# Side-chain replacements in a nanobody against S-adenosylmethionine decarboxylase

Target, S-adenosylmethionine decarboxylase from Bacteria candidate phyla: MKITTVSFLFSEGEHDLLNDKQAVHDLLHDIVKVANLTPLDYSVHAFEPQGLSATLILSESHIALHTWPEDGTGYVLLSSCMQPDENFIPAASDLIQKAFRASVNTAKELV

Starting nanobody, numbered sequentially along the chain: QVQLVESGGGLVQAGGSLRLSCAASGFTSSDYNAYWYRQAPGKEREWVAAIYSFSSSTRYADSVKGRFTISRDNAKNTVYLQMNSLKPEDTAVYYCNVLDFTGPYGFDDYWGQGTQVTVSA

Computed backbone of the complex, before any changes:
Amino acid sequence: MKITTVSFLFSEGEHDLLNDKQAVHDLLHDIVKVANLTPLDYSVHAFEPQGLSATLILSESHIALHTWPEDGTGYVLLSSCMQPDENFIPAASDLIQKAFRASVNTAKELV
Amino acid sequence: QVQLVESGGGLVQAGGSLRLSCAASGFTSSDYNAYWYRQAPGKEREWVAAIYSFSSSTRYADSVKGRFTISRDNAKNTVYLQMNSLKPEDTAVYYCNVLDFTGPYGFDDYWGQGTQVTVSA
């Protein structure tokens, strides 16, 4: 069985969007939709004074996110038993940029 | 082929209202995120509003919060931007942008040609 992990690092995100639980919720569901995976359970934690950590459990995998609104930065990490197609990274990067008005600085597949 | 056509722009006095429409053709479902952007002469295109397929939630740029409302009518495949309390700084070409999750290639990014909004003092 091969597990593929895709990691996205982003910066210059807008503070209020990076601290917005609904924006994170929608982004994770959009990325999972592009990956053609099935969402099951969502969890989010808001830190004091700011920042979010979220996970979305999938049928056979999961996606996670963490934000640092004070720095305008964060990451998204998707692990899956399915191989994402070659258009996944650009598509997910575009979704992150639109959700947070951020720049995706690093996006790559880890084995 | 998906095509987006914006309409509803025009000249309006400050404090007035306009409603923009973005008619989408070639879509077979309602599984898309929609966005409004605007570009004033000599400036970069900026995001204005978003509406998300999954949750139907909306988000707005700080400069338009409380004045603009994005919405959609899935039966007509049309996205709207209701603009109230318009200011001269809202003068721009307004663009509709759609991210379609159900196209034949799984993820398609479409843009309209834009509609001019001019707000006079």
């Amino acid at each position: 069985m091969k597990i593929t992990t895709v990691s996205f690092l982003f910066s210059e995100g807008e503070h209020d969007l990076l601290n917005d639980k609904q924006a994170v919720h929608d982004l994770l569901h959009d990325i999972v939709k592009v990956a053609n995976l099935t969402p099951l359970d969502y969890s989010v934690h808001a830190f004091e004074p700011q920042g979010l950590s979220a996970t979305l459990i999938l049928s056979e995998s999961h996606i996670a996110l963490h934000t640092w609104p004070e720095d305008g930065t964060g990451y998204v990490l998707l692990s899956s038993c399915m191989q994402p197609d070659e258009n996944f990274i650009p598509a997910a990067s575009d979704l992150i940029q639109k959700a947070f008005r951020a720049s995706v600085n690093t996006a790559k597949e880890l084995v | 082929q998906v095509q987006l056509v914006e309409s509803g722009g025009g000249l309006v006095q400050a404090g007035g209202s306009l409603r923009l429409s973005c008619a989408a053709s070639g879509f077979t479902s309602s599984d898309y995120n929609a966005y409004w952007y605007r570009q004033a002469p000599g400036k970069e295109r900026e995001w204005v509003a978003a509406i998300y397929s999954f949750s139907s939630s909306t988000r707005y740029a700080d400069s338009v919060k409380g004045r603009f409302t994005i919405s959609r009518d899935n039966a007509k495949n049309t996205v709207y931007l209701q603009m109230n309390s318009l200011k001269p700084e809202d003068t721009a070409v307004y663009y509709c942008n759609v991210l379609d999750f159900t196209g034949p290639y799984g993820f398609d990014d479409y843009w309209g040609q834009g509609t001019q909004v001019t707000v006079s003092a």

All structures and binding effects described here were computed, and none was measured.

## Trial 1: Phe54Ile and Ser57Arg

Both replacements fell in the binder's CDR2, where Phe54 rested against target His25 and His29, and Ser57 touched target Gln22 and hydrogen-bonded to target Asp26. The variant was predicted to bind far more weakly, and the starting design remained the baseline. The complex could not be modelled reliably. Arginine might have complemented Asp26 in charge, but it may have been too long for a site that held serine.

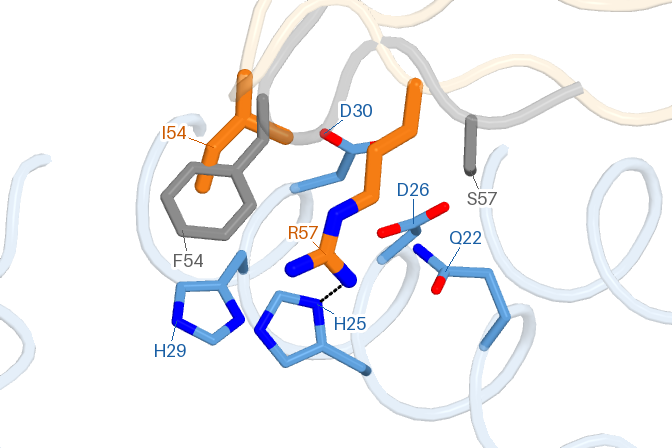
Phe54Ile and Ser57Arg near target Gln22, His25, Asp26 and His29, with old side chains in gray, new ones in orange and target residues in blue. Here and below, any dashes link polar atoms that lie close in one sampled model; some don't hold up in repeat predictions, and the text doesn't count them.

## Trial 2: Asp31Leu and Asn33Asp

In CDR1, Asp31 formed a salt bridge with target Lys33, and Asn33 hydrogen-bonded to target Asp30. Computed binding went down sharply, and the pair was discarded. No dependable arrangement emerged, but chemistry suggested two problems: leucine cannot form a salt bridge, and the new aspartate would have faced another acid.

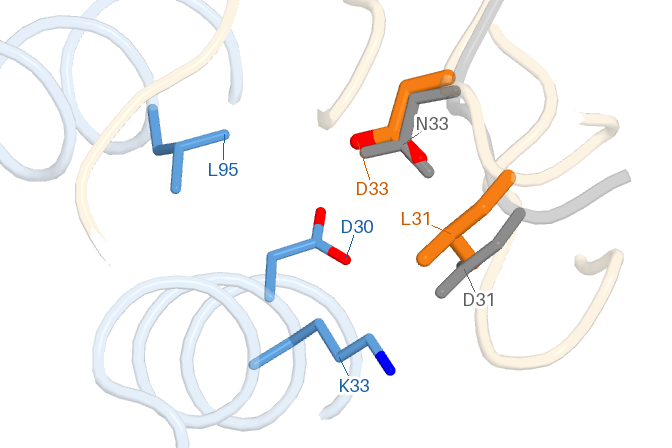
Asp31Leu and Asn33Asp with target Asp30, Lys33 and Leu95.

## Trial 3: Tyr52Asn and Ser57Arg

Tyr52 in CDR2 lay against target Asp26, the residue to which Ser57 hydrogen-bonded. Replacing both gave a design expected to be a much weaker binder, so the baseline stood. Its position on the target was uncertain. Arg57 had now appeared in two large setbacks, although losing the broad ring of Tyr52 could also have explained this one.

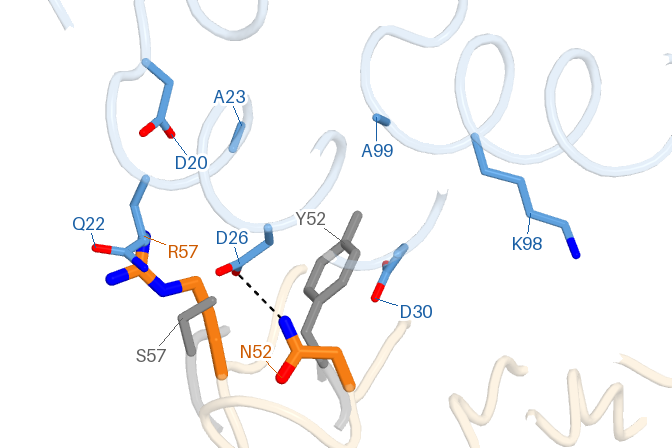
Tyr52Asn and Ser57Arg with target Gln22, Ala23, Asp26 and Asp30.

## Trial 4: Phe54Glu and Asp100Tyr

Phe54 leaned on target His25 and His29, while Asp100 in CDR3 had no lasting contact. The modelled interaction got stronger, and both replacements entered the baseline.

Glu54 formed a salt bridge with target Lys33, joining the binder's Asp31 at that positive charge. Tyr100 made no lasting contact either. Elsewhere, binder Lys65 paired with target Asp16, and binder Tyr105 settled against target Asn36. The Glu54 bridge was a plausible source of the gain, though an indirect effect of Tyr100 could not be excluded.

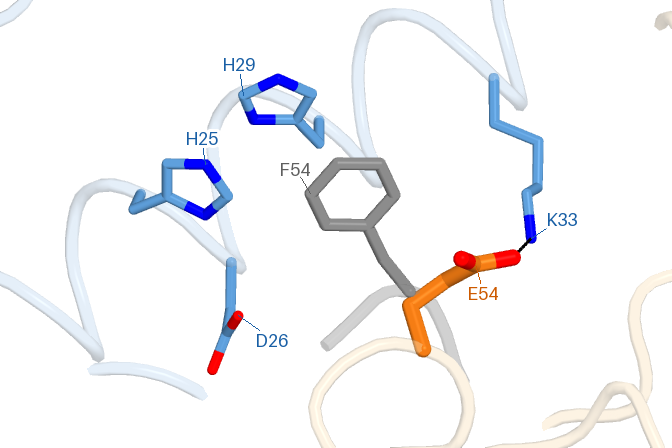
Phe54Glu with target His25, Asp26, His29 and Lys33.

## Trial 5: Ser55Trp and Tyr105Phe

Ser55 in CDR2 hydrogen-bonded to target Asp26, and Tyr105 in CDR3 touched target Asn36. The variant was predicted to bind more weakly and was set aside. Trp55 spread across target His25, Asp26, His29 and Asp30 but lost the hydrogen bond, while Phe105 still touched Asn36. Wider contact may have been poor compensation for covering acidic groups with a largely nonpolar ring.

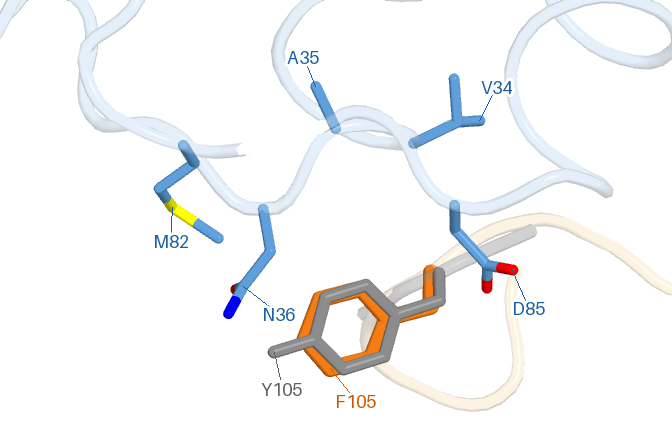
Tyr105Phe with target Val34, Ala35, Asn36, Met82 and Asp85.

## Trial 6: Asp31Asn and Glu54Ser

Asp31 and Glu54 each formed a salt bridge with target Lys33. With both replaced, computed binding went down, and the baseline kept its acids.

Asn31 still touched and hydrogen-bonded to Lys33, whereas Ser54 only grazed target Asp26 and Asp30. In the binder's framework, Glu46 lost a salt bridge to target Arg101, and Trp47 lost contacts with target Leu17 and the Lys98 backbone. The likeliest reading was that Lys33 preferred charged partners to neutral ones.

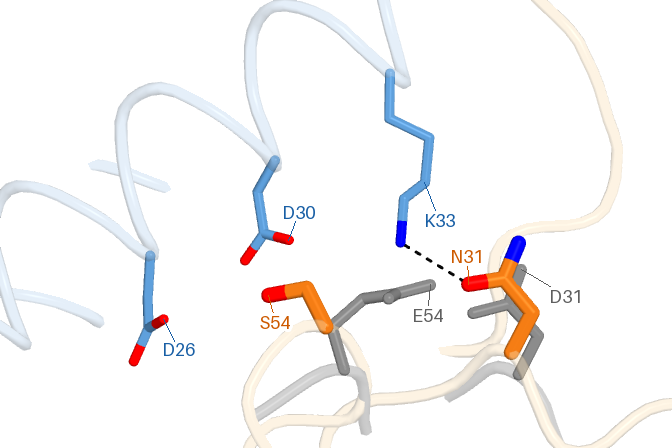
Asp31Asn and Glu54Ser with target Asp26, Asp30 and Lys33.

## Trial 7: Asn97Asp and Phe107Tyr

In CDR3, Asn97 hydrogen-bonded to target Lys98, and Phe107 covered target Val34, Ala91, Asp94 and Leu95. This design was expected to be a stronger binder and became the baseline.

Asp97 turned the link with Lys98 into a salt bridge. Tyr107 left Val34 but kept the other contacts, adding hydrogen bonds to Asp94 and the Ala91 backbone. Either replacement could have supplied the gain. The framework contacts lost in trial 6 vanished here too, suggesting that they were dispensable.

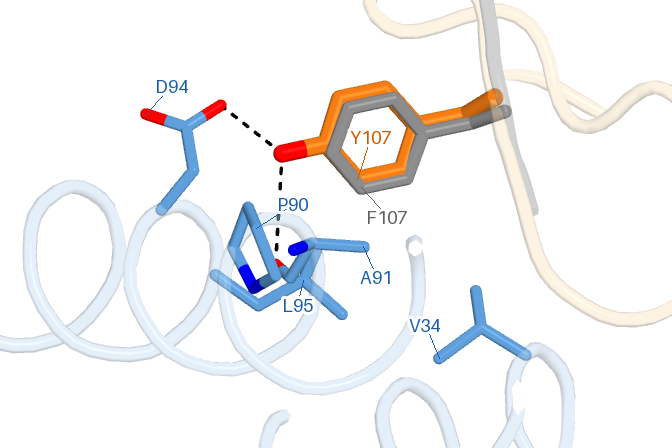
Phe107Tyr with target Val34, Pro90, Ala91, Asp94 and Leu95.

## Trial 8: Arg59Trp and Phe101Gln

Arg59 in CDR2 touched target Ala23 and formed a salt bridge with target Asp26. Phe101 in CDR3 nestled among target Asp30, Lys33, Val34 and Leu95. The modelled interaction got far weaker, and neither replacement was kept. No trustworthy complex was obtained. Removing a charge pair and a hydrophobic anchor together probably cost too much, though their shares were unknown.

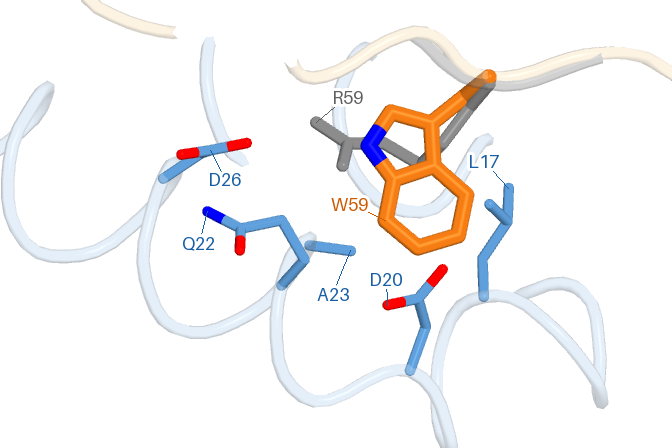
Arg59Trp, laid onto the earlier design's pose, with target Leu17, Gln22, Ala23 and Asp26.

## Trial 9: Asn33Asp and Tyr52Glu

Asn33 hydrogen-bonded to target Asp30, and Tyr52 rested on target Asp26. Predicted binding fell steeply, leaving the baseline unchanged. Asp33 sat close to Asp30, and Glu52 was near both target acids while still touching Asp26. Repulsion between like charges was the probable cause: acids had suited the target's lysines, but this patch was already negative.

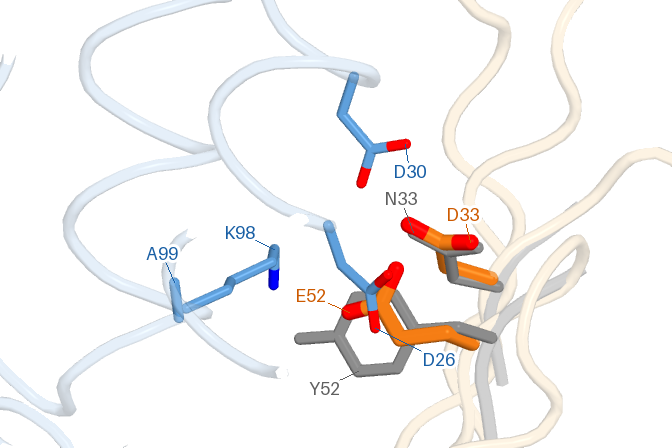
Asn33Asp and Tyr52Glu with target Asp26, Asp30, Lys98 and Ala99.

## Trial 10: Ser57Asp and Gly106Thr

Ser57 touched target Gln22 and hydrogen-bonded to target Asp26, while Gly106 in CDR3 just brushed target Val34. The variant was predicted to bind much more weakly and was dropped. Its placement was unreliable. Asp57 would have put a negative charge beside Asp26, and threonine may have restricted a bend that glycine allowed.

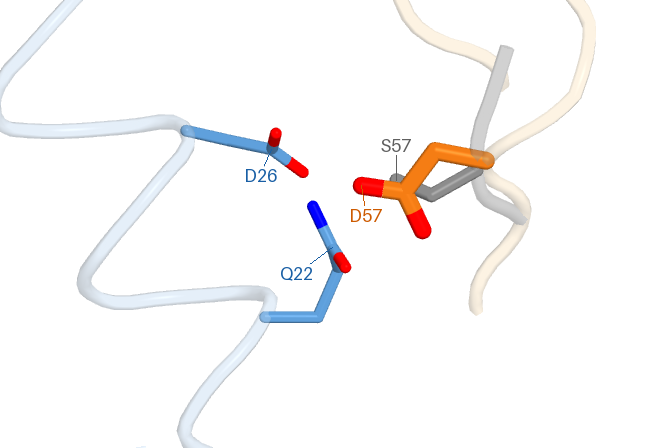
Ser57Asp, laid onto the earlier design's pose, with target Gln22 and Asp26.

## Trial 11: Pro104Gly and Tyr107Val

Pro104 in CDR3 lay against target Asn36. Tyr107 covered target Ala91, Asp94 and Leu95, hydrogen-bonding to Asp94 and the Ala91 backbone. Computed binding went up, and the pair was carried forward.

Gly104 only skimmed target Val34, and Val107 retained just the Ala91 contact. However, binder Tyr105 gained contact with target Ala35 and a backbone-to-backbone hydrogen bond with target Phe88, and binder Asp109 was no longer close to the like charge of target Asp94. The smaller residues may have let the loop settle better as a whole. Evidently the Tyr107 hydrogen bonds were not essential.

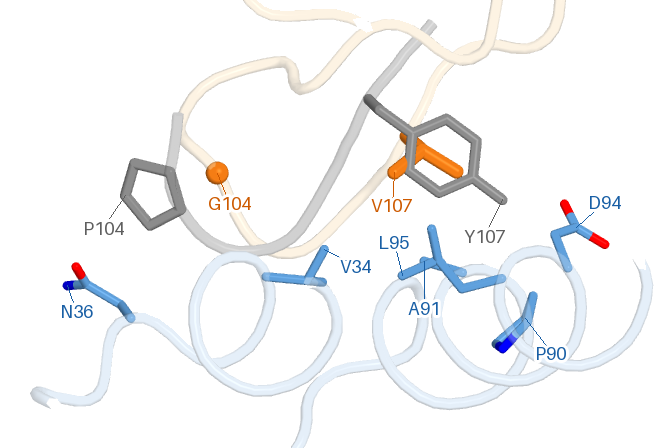
Pro104Gly and Tyr107Val with target Val34, Asn36, Ala91, Asp94 and Leu95.

## Trial 12: Ser53Ile and Gly104Glu

Ser53 in CDR2 had no persistent contact, and Gly104 lightly touched target Val34. The resulting design was predicted to bind more tightly and took over as the baseline.

Ile53 grazed target Lys33, and binder Glu54 now lay against that lysine as well as pairing with its charge. Glu104 made a hydrogen bond involving backbone with target Asn87. These modest adjustments may have improved the fit, but nothing pointed to a role for the charge of Glu104.

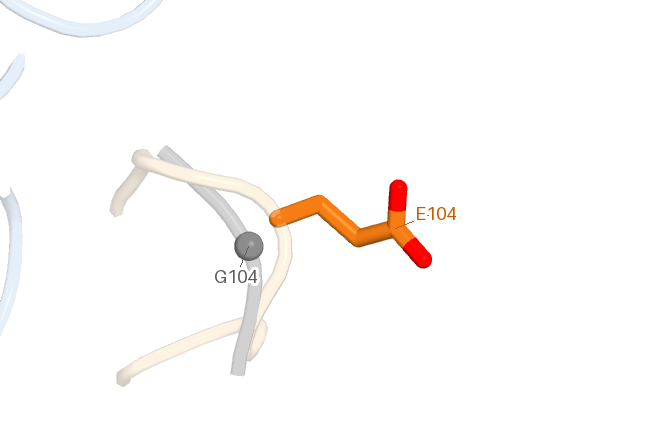
Gly104Glu, with no target residue near enough to be drawn.

## Trial 13: Tyr52Ser and Arg59Val

Tyr52 rested on target Asp26, while Arg59 formed a salt bridge with it and touched target Ala23. The modelled interaction weakened greatly, so both original residues stayed. No convincing complex was found. The shorter side chains probably left Asp26 without its aromatic cover or its positive partner.

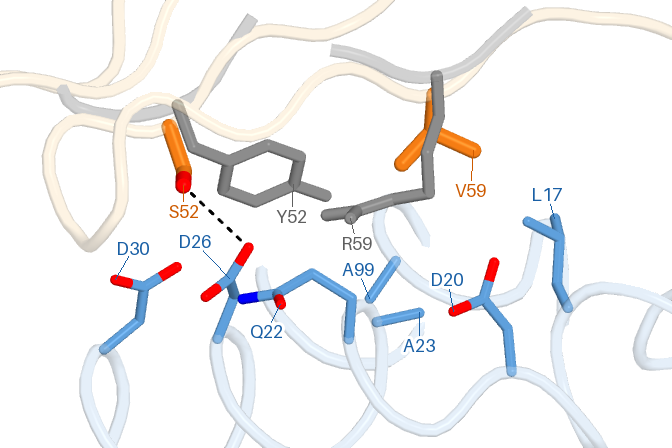
Tyr52Ser and Arg59Val with target Gln22, Ala23, Asp26 and Asp30.

## Trial 14: Ile53Leu and Gly106Ile

Ile53 lightly touched target Lys33, and Gly106 brushed target Val34, Asn87 and Ala91. This variant was expected to be a weaker binder and was not retained.

Leu53 still grazed Lys33, and Ile106 grazed only Val34 and Asn87. Binder Leu99 gained contact with target Lys98, but Glu54 no longer lay against Lys33, binder Phe101 left Val34, and Glu104 lost its bond to Asn87. As with threonine earlier, a branched side chain at 106 may have disturbed CDR3.

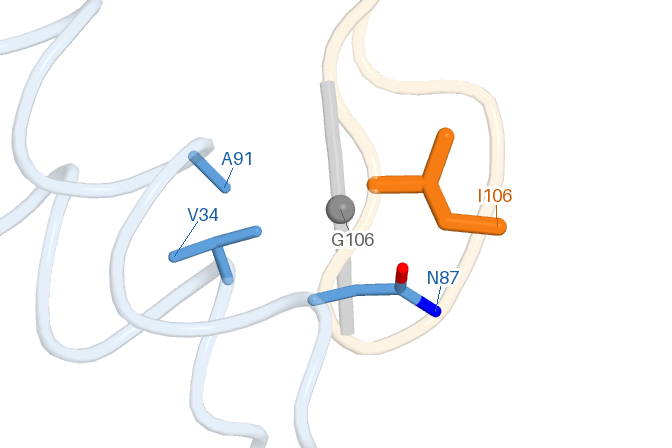
Gly106Ile with target Val34, Asn87 and Ala91.

## Trial 15: Asp31Leu and Tyr52Lys

Asp31 paired with target Lys33, and Tyr52 lay against target Asp26. Computed binding dropped a long way, and the baseline held. The binder could not be placed with confidence. Although lysine might have suited the nearby acids, any benefit apparently fell short of offsetting the lost ring and the lost Asp31 salt bridge.

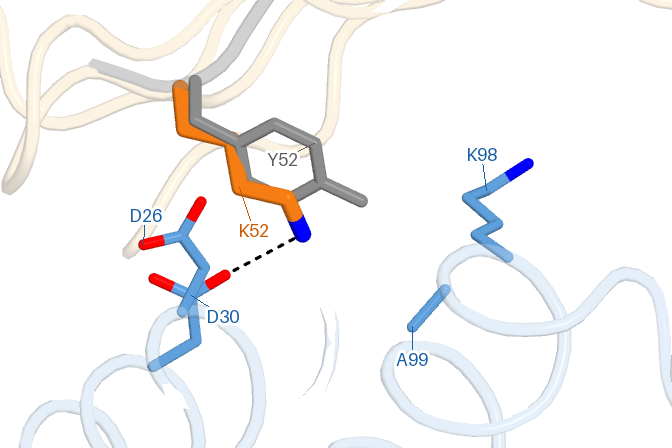
Tyr52Lys with target Asp26, Asp30, Lys98 and Ala99.

## Trial 16: Asp97Asn and Tyr105Asn

Asp97 formed a salt bridge with target Lys98. Tyr105 touched target Ala35, Asn36, Met82 and Asp85 and shared a backbone hydrogen bond with target Phe88. Predicted binding stayed about the same, and the baseline was retained.

Asn97 hydrogen-bonded to Lys98. Binder Asp109 lost its salt bridge to that lysine, while binder Tyr37 gained a hydrogen bond to it and Leu99 gained contact. Asn105 exchanged the ring's contacts for a hydrogen bond to the backbone of target Val34. The new interactions may have balanced the losses.

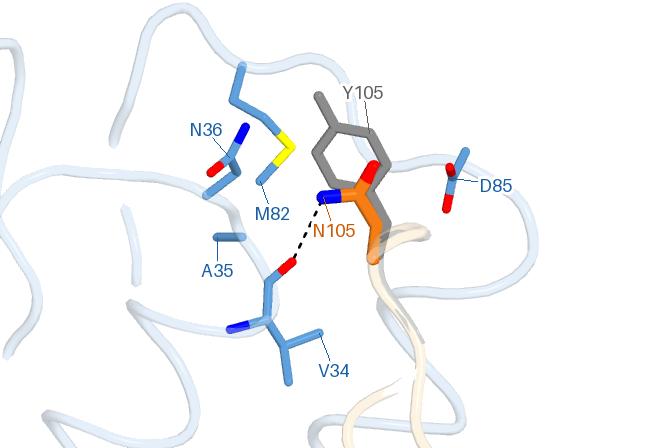
Tyr105Asn with target Val34, Ala35, Asn36, Met82 and Asp85.

## Trial 17: Ser55Tyr and Tyr105Phe

Ser55 hydrogen-bonded to target Asp26, and Tyr105 spanned target Ala35, Asn36, Met82 and Asp85, with its backbone bonded to target Phe88. The variant was predicted to bind far more weakly and was rejected.

Tyr55 gave up Asp26 to rest on target His25 and His29, hydrogen-bonding to the latter. Phe105 kept all its predecessor's contacts except Met82. Binder Glu54 no longer lay against target Lys33, and Glu104 lost its bond to target Asn87. Since position 105 had tolerated asparagine, bulk at 55 was the likelier cause, although both aromatic replacements there were accompanied by Phe105.

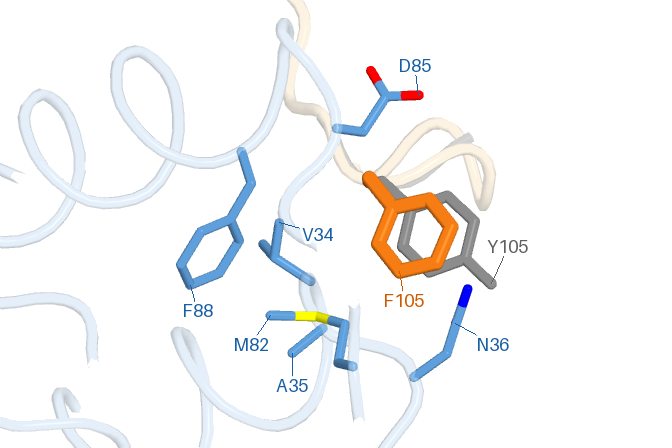
Tyr105Phe with target Ala35, Asn36, Met82, Asp85 and Phe88.

## The final design and what the target favored

The best design was the baseline from trial 12: QVQLVESGGGLVQAGGSLRLSCAASGFTSSDYNAYWYRQAPGKEREWVAAIYIESSSTRYADSVKGRFTISRDNAKNTVYLQMNSLKPEDTAVYYCDVLYFTGEYGVDDYWGQGTQVTVSA

It differed from the start by Ser53Ile, Phe54Glu, Asn97Asp, Asp100Tyr, Pro104Glu and Phe107Val. It was predicted to bind far more tightly, with a confidently modelled interface.

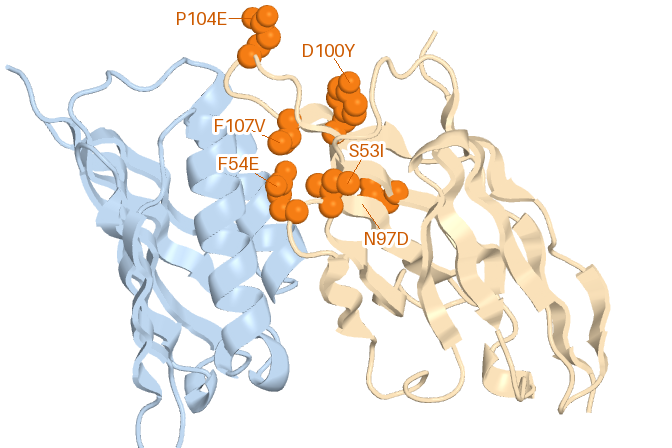
The final complex, with the target in pale blue, the binder in pale orange and side chains that differ from the start as orange spheres.

Because replacements came in pairs, preferences at single positions remained inferences. Around target Asp26 and Asp30, the predictions favored hydrogen-bond donors and a well-placed positive charge: binder Asn33, the small Ser55 and Ser57, and Arg59, alongside the ring of Tyr52. At target Lys33, they favored acids at binder positions 31 and 54. Target Lys98 paired with binder Asp97 and Asp109, although a neutral hydrogen-bonding arrangement did about as well.

In CDR3, the predictions favored keeping aromatic Phe101 against target Val34 and Leu95, with Leu99 beside it, glycine at 106, and room for the loop to approach target Asn87 and Phe88. Binder positions 104, 105 and 107 accepted quite different side chains.

The changes to avoid, by these predictions, were acids at binder positions 33, 52 or 57, bulky residues at 55 or 57, branched residues at 106, and loss of the rings at 52 and 101 or the charges at 31 and 59.